The target is a peptidase C39-like protein from Comamonadaceae, possibly a single domain of it. The site considered here consists mostly of loops, with a few helical residues, and mixes aromatic rings and prolines with polar groups.

Target sequence: MATKTKAPPAAKTAAPAAVADSAPNETGFPAGFVSPFTRVEMQPNVRIDDGLAAVATLTGQPLETITKDALKHGLAPHGPAWVYAPILISILRQYGLNAEEKECPTLDALPDVALITAQYNPATQYGRWVLWHHVRATGKIKSFHYVIDPAYWIDPSQHIVTTDIQQRLITPKSNIYYLEITPKTAAKGKAK

The starting design, a 64-residue helical minibinder: MDREELEAIIAGLPEKDAAAIRGLFEESGQDVEEFARYVRHNADNPNLPEPIRAAFREVVRRLQ

In silico complex, binder last:
Amino acid sequence: MATKTKAPPAAKTAAPAAVADSAPNETGFPAGFVSPFTRVEMQPNVRIDDGLAAVATLTGQPLETITKDALKHGLAPHGPAWVYAPILISILRQYGLNAEEKECPTLDALPDVALITAQYNPATQYGRWVLWHHVRATGKIKSFHYVIDPAYWIDPSQHIVTTDIQQRLITPKSNIYYLEITPKTAAKGKAK
Amino acid sequence: MDREELEAIIAGLPEKDAAAIRGLFEESGQDVEEFARYVRHNADNPNLPEPIRAAFREVVRRLQ
Repeated sequence: MATKTKAPPAAKTAAPAAVADSAPNETGFPAGFVSPFTRVEMQPNVRIDDGLAAVATLTGQPLETITKDALKHGLAPHGPAWVYAPILISILRQYGLNAEEKECPTLDALPDVALITAQYNPATQYGRWVLWHHVRATGKIKSFHYVIDPAYWIDPSQHIVTTDIQQRLITPKSNIYYLEITPKTAAKGKAK
Repeated sequence: MDREELEAIIAGLPEKDAAAIRGLFEESGQDVEEFARYVRHNADNPNLPEPIRAAFREVVRRLQ
């Protein structure tokens, strides 16, 4: 099985002109739905910064800002910018978010908003970080889910994945590893 | 470190460590010097999973 997580060394400009906006290209979305998230694309370089791009997408922060935050939390200044959960958790805390690493057996068990690992590799204990969003039904729109994929090497029509997420992104016979994200609570209010 | 040195180190690692190091290198840009810097920088990084840190420490140890 060939993995699709490899970052090709060639700096291809497959994405037309740095359009990092997923809202106007809502392929597969129900009519009238506009995502609250704007895709931030990974840099096409040797740094492999999918996790940073996923956090930038989730928080609405520039990729450069998230990268600087990651350096403060121990990201190596050279080589791949792979980030495992602890660094992402530390960054998200700066933006008022608690994050907890969890796993679940099926997509249906995911929270409404999560960072999940696509194409997880047990040997490296790493998967490509992507943004998961499960939109609950309203009177106008049926419940649905989608993934925003920051990978620069994926065909633009697949930057937003609305169908076949399990088959396309989730490693067979593996749990889904993800970050459950919640707003920071006022711990003093809970301890009374 | 050059490509031949990295491959020799990987070949001498326990299978689990070798799989982790090879998998990460293959998913990187495969720039050996940048990868070696990453491994050295992160061998004692508490933000990495222990099995990955252990594999990195084995690589560093064999580089002297």

All structures and binding changes here are computed by a model that judges predicted interfaces, and none is measured. Each candidate is made from the current lead, the best design so far, and its edits are kept only if it takes over that role. The first lead is the starting design, which cannot be placed reliably on the target.

## Candidate 1: E27D and S28P

The edits E27D and S28P, in the binder's second helix, are predicted to impair binding. Neither design has a dependable placement, so contacts cannot explain this. Proline lacks the backbone NH needed for helical hydrogen bonding and may disturb the fold, but its effect cannot be separated from that of the shorter acid.

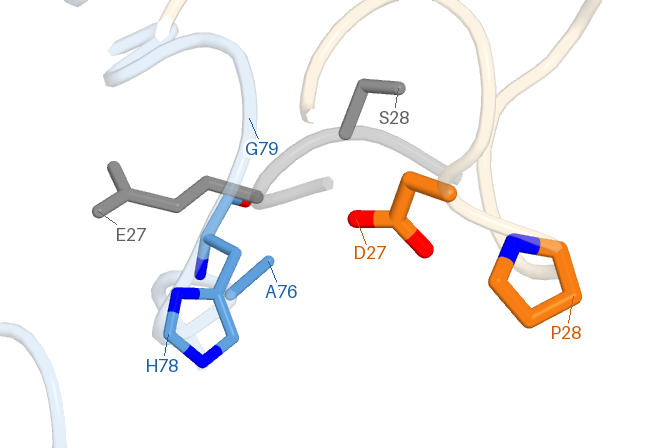
E27D and S28P near target A76, H78 and G79, with the old binder laid onto the new pose, old side chains in gray, new ones in orange and target residues in blue. Only one of the repeated predictions is pictured each time, with dashes for its possible hydrogen bonds; only those that persist from model to model count as bonds in the text.

## Candidate 2: A19I, L24A and E27Q

With A19I, L24A and E27Q, the candidate scores below the current lead. The second helix gains hydrophobic bulk at one position, loses it at another and gives up a negative charge. The binding mode remains unresolved, leaving the cause open.

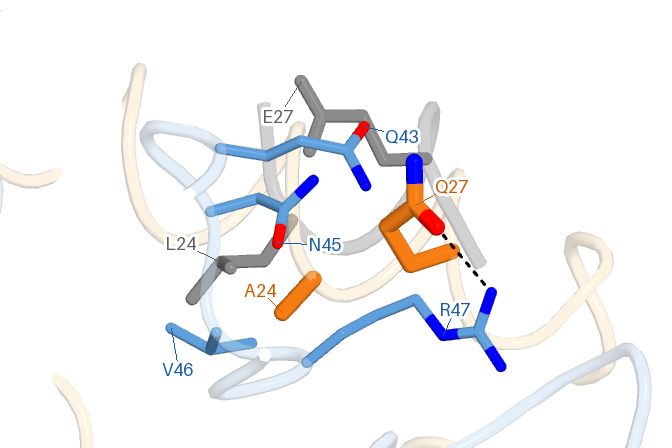
E27Q and L24A near target Q43, N45, V46 and R47, with the old binder overlaid on the new pose.

## Candidate 3: S28G and E34R

Combining S28G with E34R gives a poorer predicted binder. Glycine tends to loosen a helix, here the second, while arginine reverses a charge on the third. There are no trustworthy contacts to implicate either.

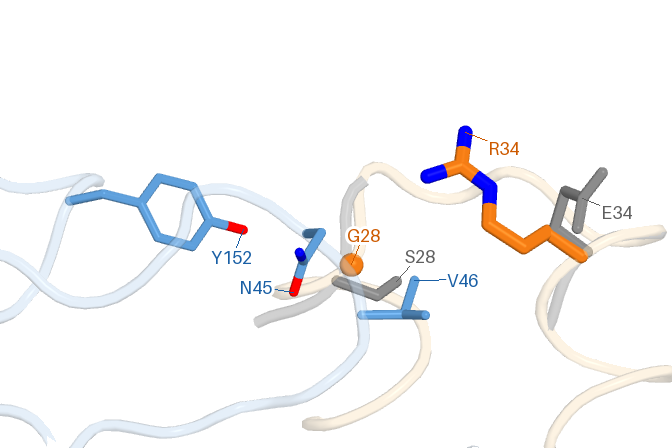
E34R and S28G near target N45, V46 and Y152, with the old binder overlaid on the new pose.

## Candidate 4: F35W and L48M

After F35W and L48M, predicted binding is weaker. A larger ring in the third helix and a more flexible side chain in the following loop leave the binder's position uncertain, and the loss unexplained.

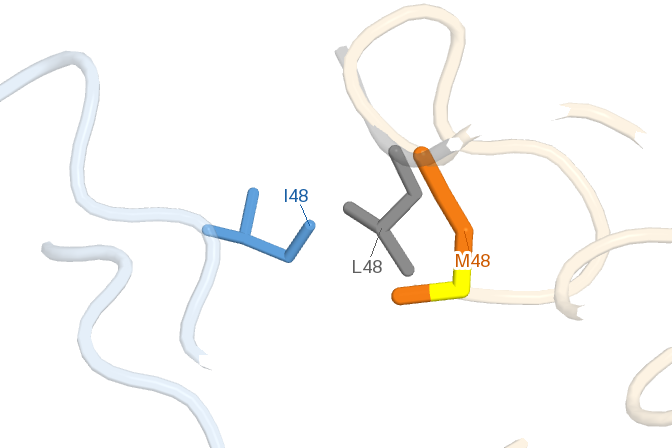
L48M near target I48, with the old binder overlaid on the new pose.

## Candidate 5: F35L, Y38M and N47D

Together, F35L, Y38M and N47D are predicted to be damaging. They remove aromatic rings from the third helix and add a negative charge to the following loop. Again, no clear interface emerges from which to assign a cause.

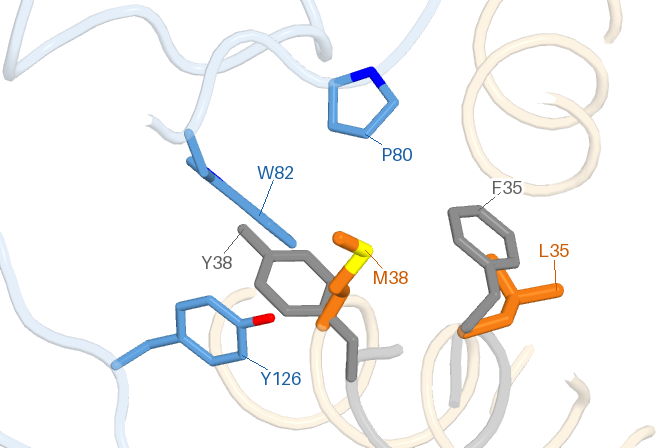
Y38M and F35L near target P80, W82 and Y126, with the old binder overlaid on the new pose.

## Candidate 6: E27I

E27I alone scores below the current lead, still the starting design. Exchanging a charged side chain on the second helix for a branched hydrocarbon does not settle the binder on any particular site.

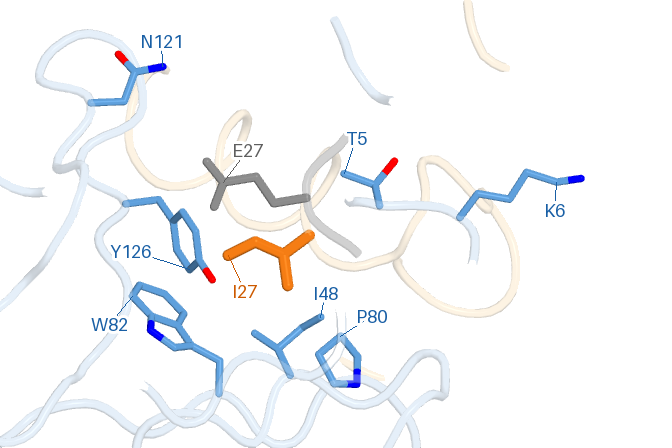
E27I with target T5, K6, I48, P80, W82, N121 and Y126.

## Candidate 7: A19G and N45I

A19G and N45I are predicted to impair binding. The second helix loses a good helix former, and a polar loop residue becomes hydrophobic. The complex stays too uncertain for contacts to offer a reason.

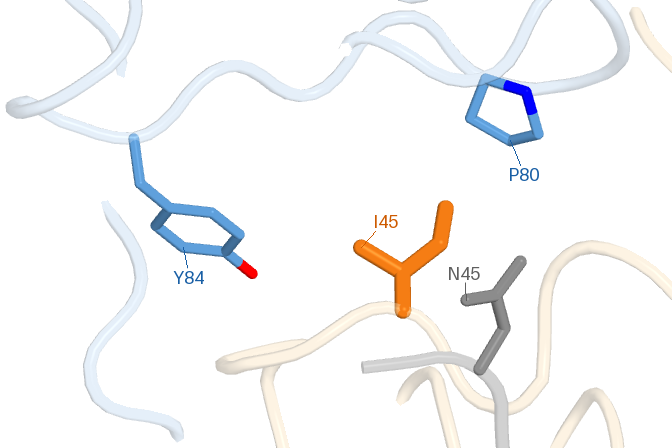
N45I near target P80 and Y84, with the old binder overlaid on the new pose.

## Candidate 8: Q30I

Q30I is predicted to improve binding greatly, and this candidate becomes the current lead. The binder now takes a well-defined position, with I30, in the loop after the second helix, resting against target V46 and P80. These nonpolar partners plausibly suit isoleucine better than glutamine, whose amide would shed water without finding hydrogen bonds on their side chains.

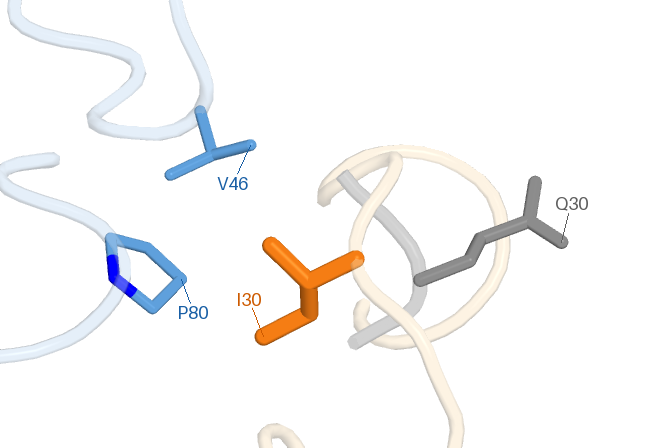
Q30I with target V46 and P80.

## Candidate 9: Y38H, N42G and L48V

With Y38H, N42G and L48V, predicted binding is far weaker. In the lead's third helix, Y38 lies against target A76, P80 and W82 and hydrogen-bonds to W82, while N42 grazes target A76. The binder's loop residue L48 meets target Y84.

All three replacements are smaller, and the defined placement disappears. Losing tyrosine's reach and hydroxyl is a plausible cause, although no edit is tested separately.

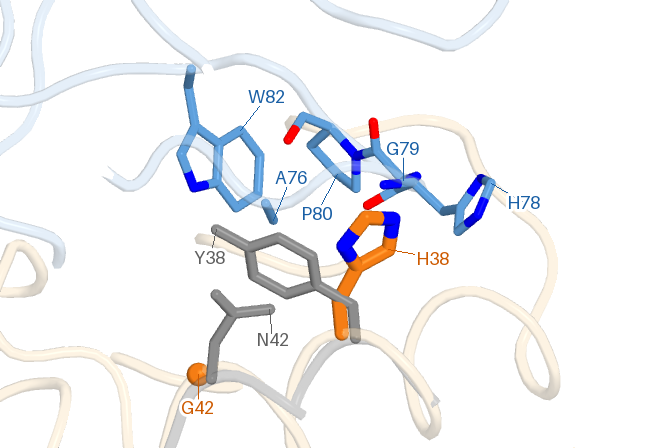
Y38H and N42G laid onto the earlier pose, beside target A76, H78, G79, P80 and W82.

## Candidate 10: I52V

I52V, in the fourth helix, makes a poorer predicted binder. Isoleucine sits firmly against target T124, whereas valine, one carbon smaller, only brushes target T124 and Y84. Elsewhere, binder P49 gains contact with target Q125, but binder Y38 loses its hydrogen bond to target W82. The shorter side chain appears to loosen the fit beyond its own position.

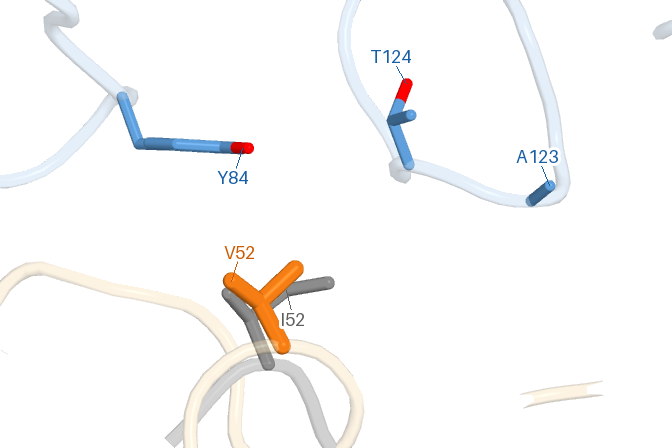
I52V with target Y84, A123 and T124.

## Candidate 11: E27I

E27I, now in the presence of I30, is predicted to be severely damaging. Binder E27 hydrogen-bonds to target N121 in the lead. An isoleucine side chain cannot do so, and the candidate has no reliable placement. In this background, nothing seems to compensate for the missing polar contact.

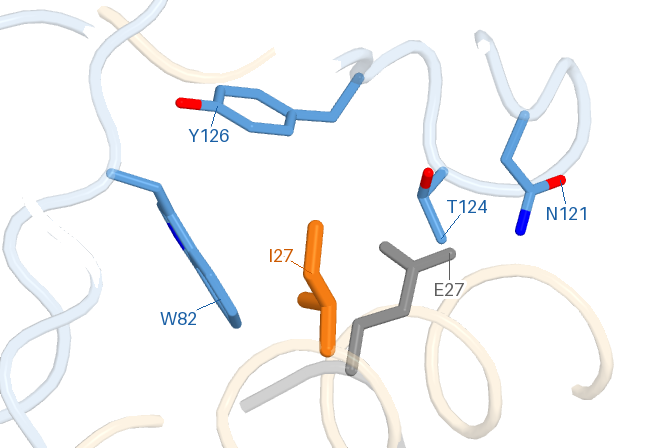
E27I laid onto the earlier pose, beside target W82, N121, T124 and Y126.

## Candidate 12: D17K, L24M and E27I

D17K, L24M and E27I, all in the second helix, yield a far better predicted binder, which becomes the current lead. Binder position 27 trades its hydrogen bond to target N121 for packing against the rings of target W82 and Y126. M24, like the leucine before it, contacts target W82 and T124, and position 17 has no consistent contact in either form.

The binder's loop after the third helix also changes partners: N47 takes over from N45 in hydrogen-bonding to the backbone of target G74, and P49 reaches target Q125. Binder Y38 loses its packing against target A76.

Since E27I alone scores far below the same lead, D17K, L24M or both must supply the difference. Flexible methionine may make room for I27 beside target W82, though the charge reversal could also matter.

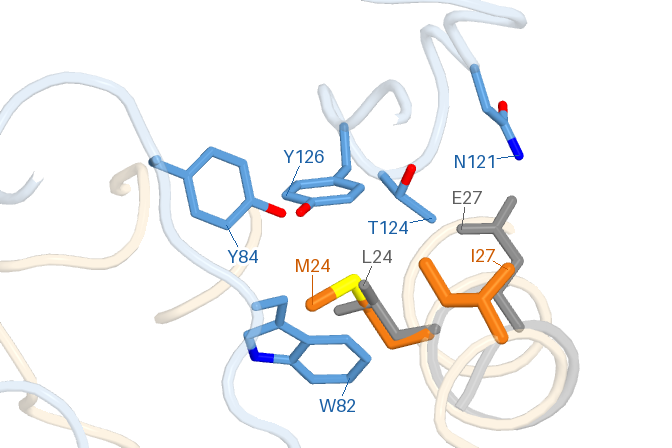
L24M and E27I with target W82, Y84, N121, T124 and Y126.

## Candidate 13: G29M and I52L

The candidate carrying G29M and I52L scores far below the current lead. Beforehand, the binder's loop residue G29 lightly touches target V46, and I52 presses against target T124. Afterwards, the interface is undefined. Methionine may restrict a loop that needs glycine's freedom, or leucine may fit poorly; this pair cannot distinguish the two.

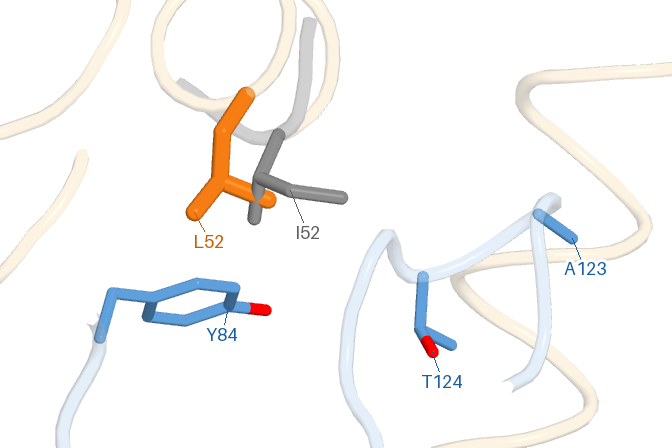
I52L laid onto the earlier pose, beside target Y84, A123 and T124.

## Candidate 14: P49V

P49V is predicted to impair binding. Both residues contact target Y84 and Q125, so the contacts do not explain the loss. Proline's ring may help by holding the binder's loop in a suitable shape.

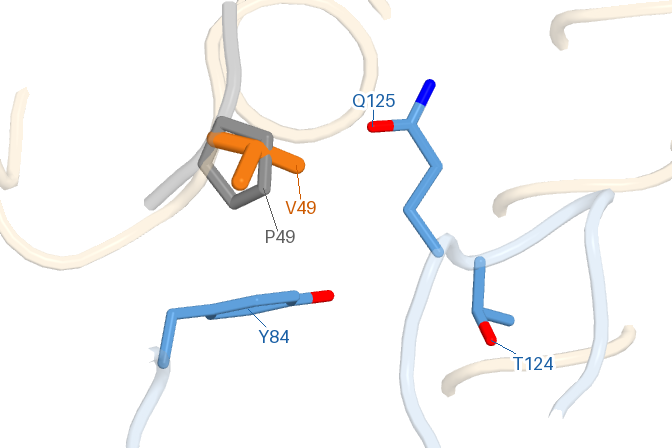
P49V with target Y84, T124 and Q125.

## Candidate 15: G29A and N47D

The loop edits G29A and N47D make predicted binding much weaker. In the lead, G29 skims target V46, while N47 hydrogen-bonds to the backbone of target H73 and G74 and leans on target I87. The edited binder loses its clear placement.

Aspartate lacks asparagine's donor group and would be a poor partner for backbone carbonyls. However, both candidates that replace G29 fall sharply, so losing glycine may also contribute.

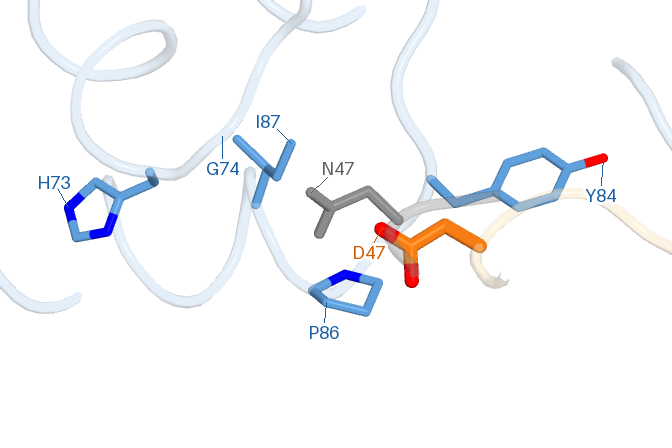
N47D with target H73, G74, Y84, P86 and I87.

## Candidate 16: I52L

On its own, I52L is predicted to be highly damaging. The lead's contact with target T124 gives way to an unresolved complex, so this edit could account for the fall of candidate 13 without G29M. Leucine matches isoleucine in size but branches farther from the backbone. Together with I52V, this suggests that both length and shape matter here.

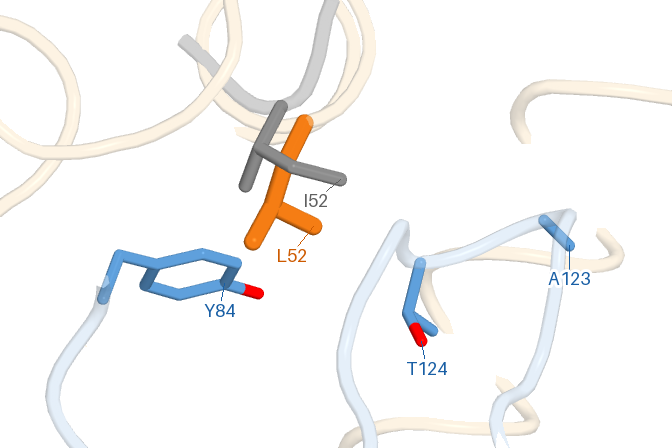
I52L with target Y84, A123 and T124.

## Candidate 17: A19L, S28M and L48D

A19L, S28M and L48D produce a far poorer predicted binder. In the lead, A19 just reaches target A123, S28 sits against target W82, and L48 against target Y84. No dependable arrangement survives the edits. The larger residues may crowd the interface, and aspartate puts a charge where a hydrocarbon meets an aromatic ring, but their separate effects are unknown.

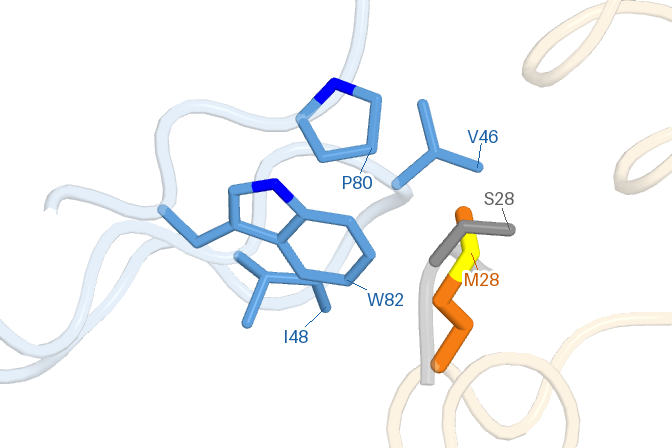
S28M with target V46, I48, P80 and W82.

## Candidate 18: I27L and P51I

I27L and P51I are predicted to be advantageous, and both pass into the current lead. L27 keeps the contacts with target W82 and Y126. In the fourth helix, I51 settles against target Q125, which proline only grazes, while binder I30 loses its packing against target V46. Fuller contact at position 51 may help, as may the better helix-forming tendency of both new residues, but neither edit can be credited alone.

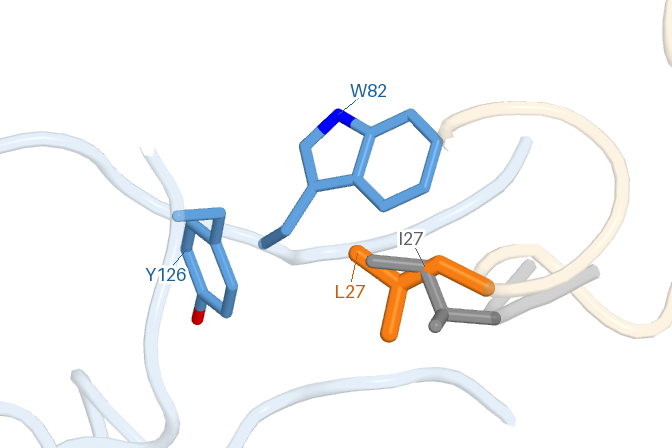
I27L with target W82 and Y126.

## What the target favors

Candidate 18 is the best design overall, with predicted binding far stronger than that of the start. It carries D17K, L24M, E27L, Q30I and P51I.

Final sequence: MDREELEAIIAGLPEKKAAAIRGMFELSGIDVEEFARYVRHNADNPNLPEIIRAAFREVVRRLQ

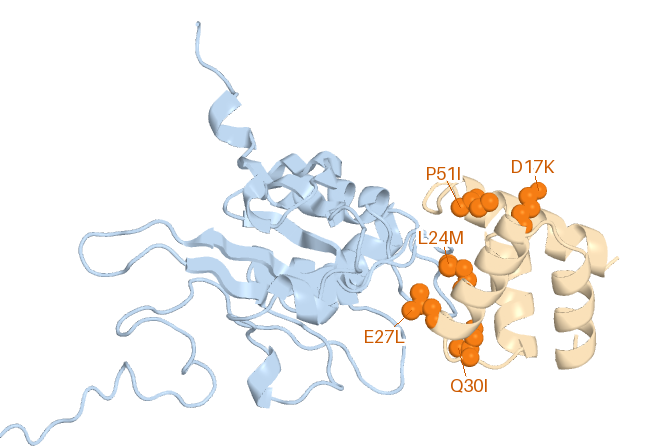
The whole final complex, with the target in pale blue, the binder in pale orange and side chains that differ from the start as orange spheres.

The predictions favor a binder that lays mostly hydrophobic side chains over the target's aromatic loop residues. Isoleucine at binder position 30, against target P80, is the only edit shown to be advantageous by itself. Binder M24, L27, the small S28 and the aromatic, hydrogen-bonding Y38 gather around target W82, with M24 also reaching target Y84 and T124, and L27 reaching target Y126. A hydrophobe at position 27 is favored only in designs that also carry K17 and M24.

Further along the binder, the preferred design has a neutral amide at 47 to bond with the backbone of target H73, leucine at 48 and proline at 49 against target Y84, and isoleucines at 51 and 52 against target Q125 and T124, respectively.

Single edits argue against valine or leucine at binder position 52 and valine at 49. With less certainty, because the edits come in groups, the predictions also discourage acids at 47 or 48, replacing G29 or Y38, and adding bulk at 28.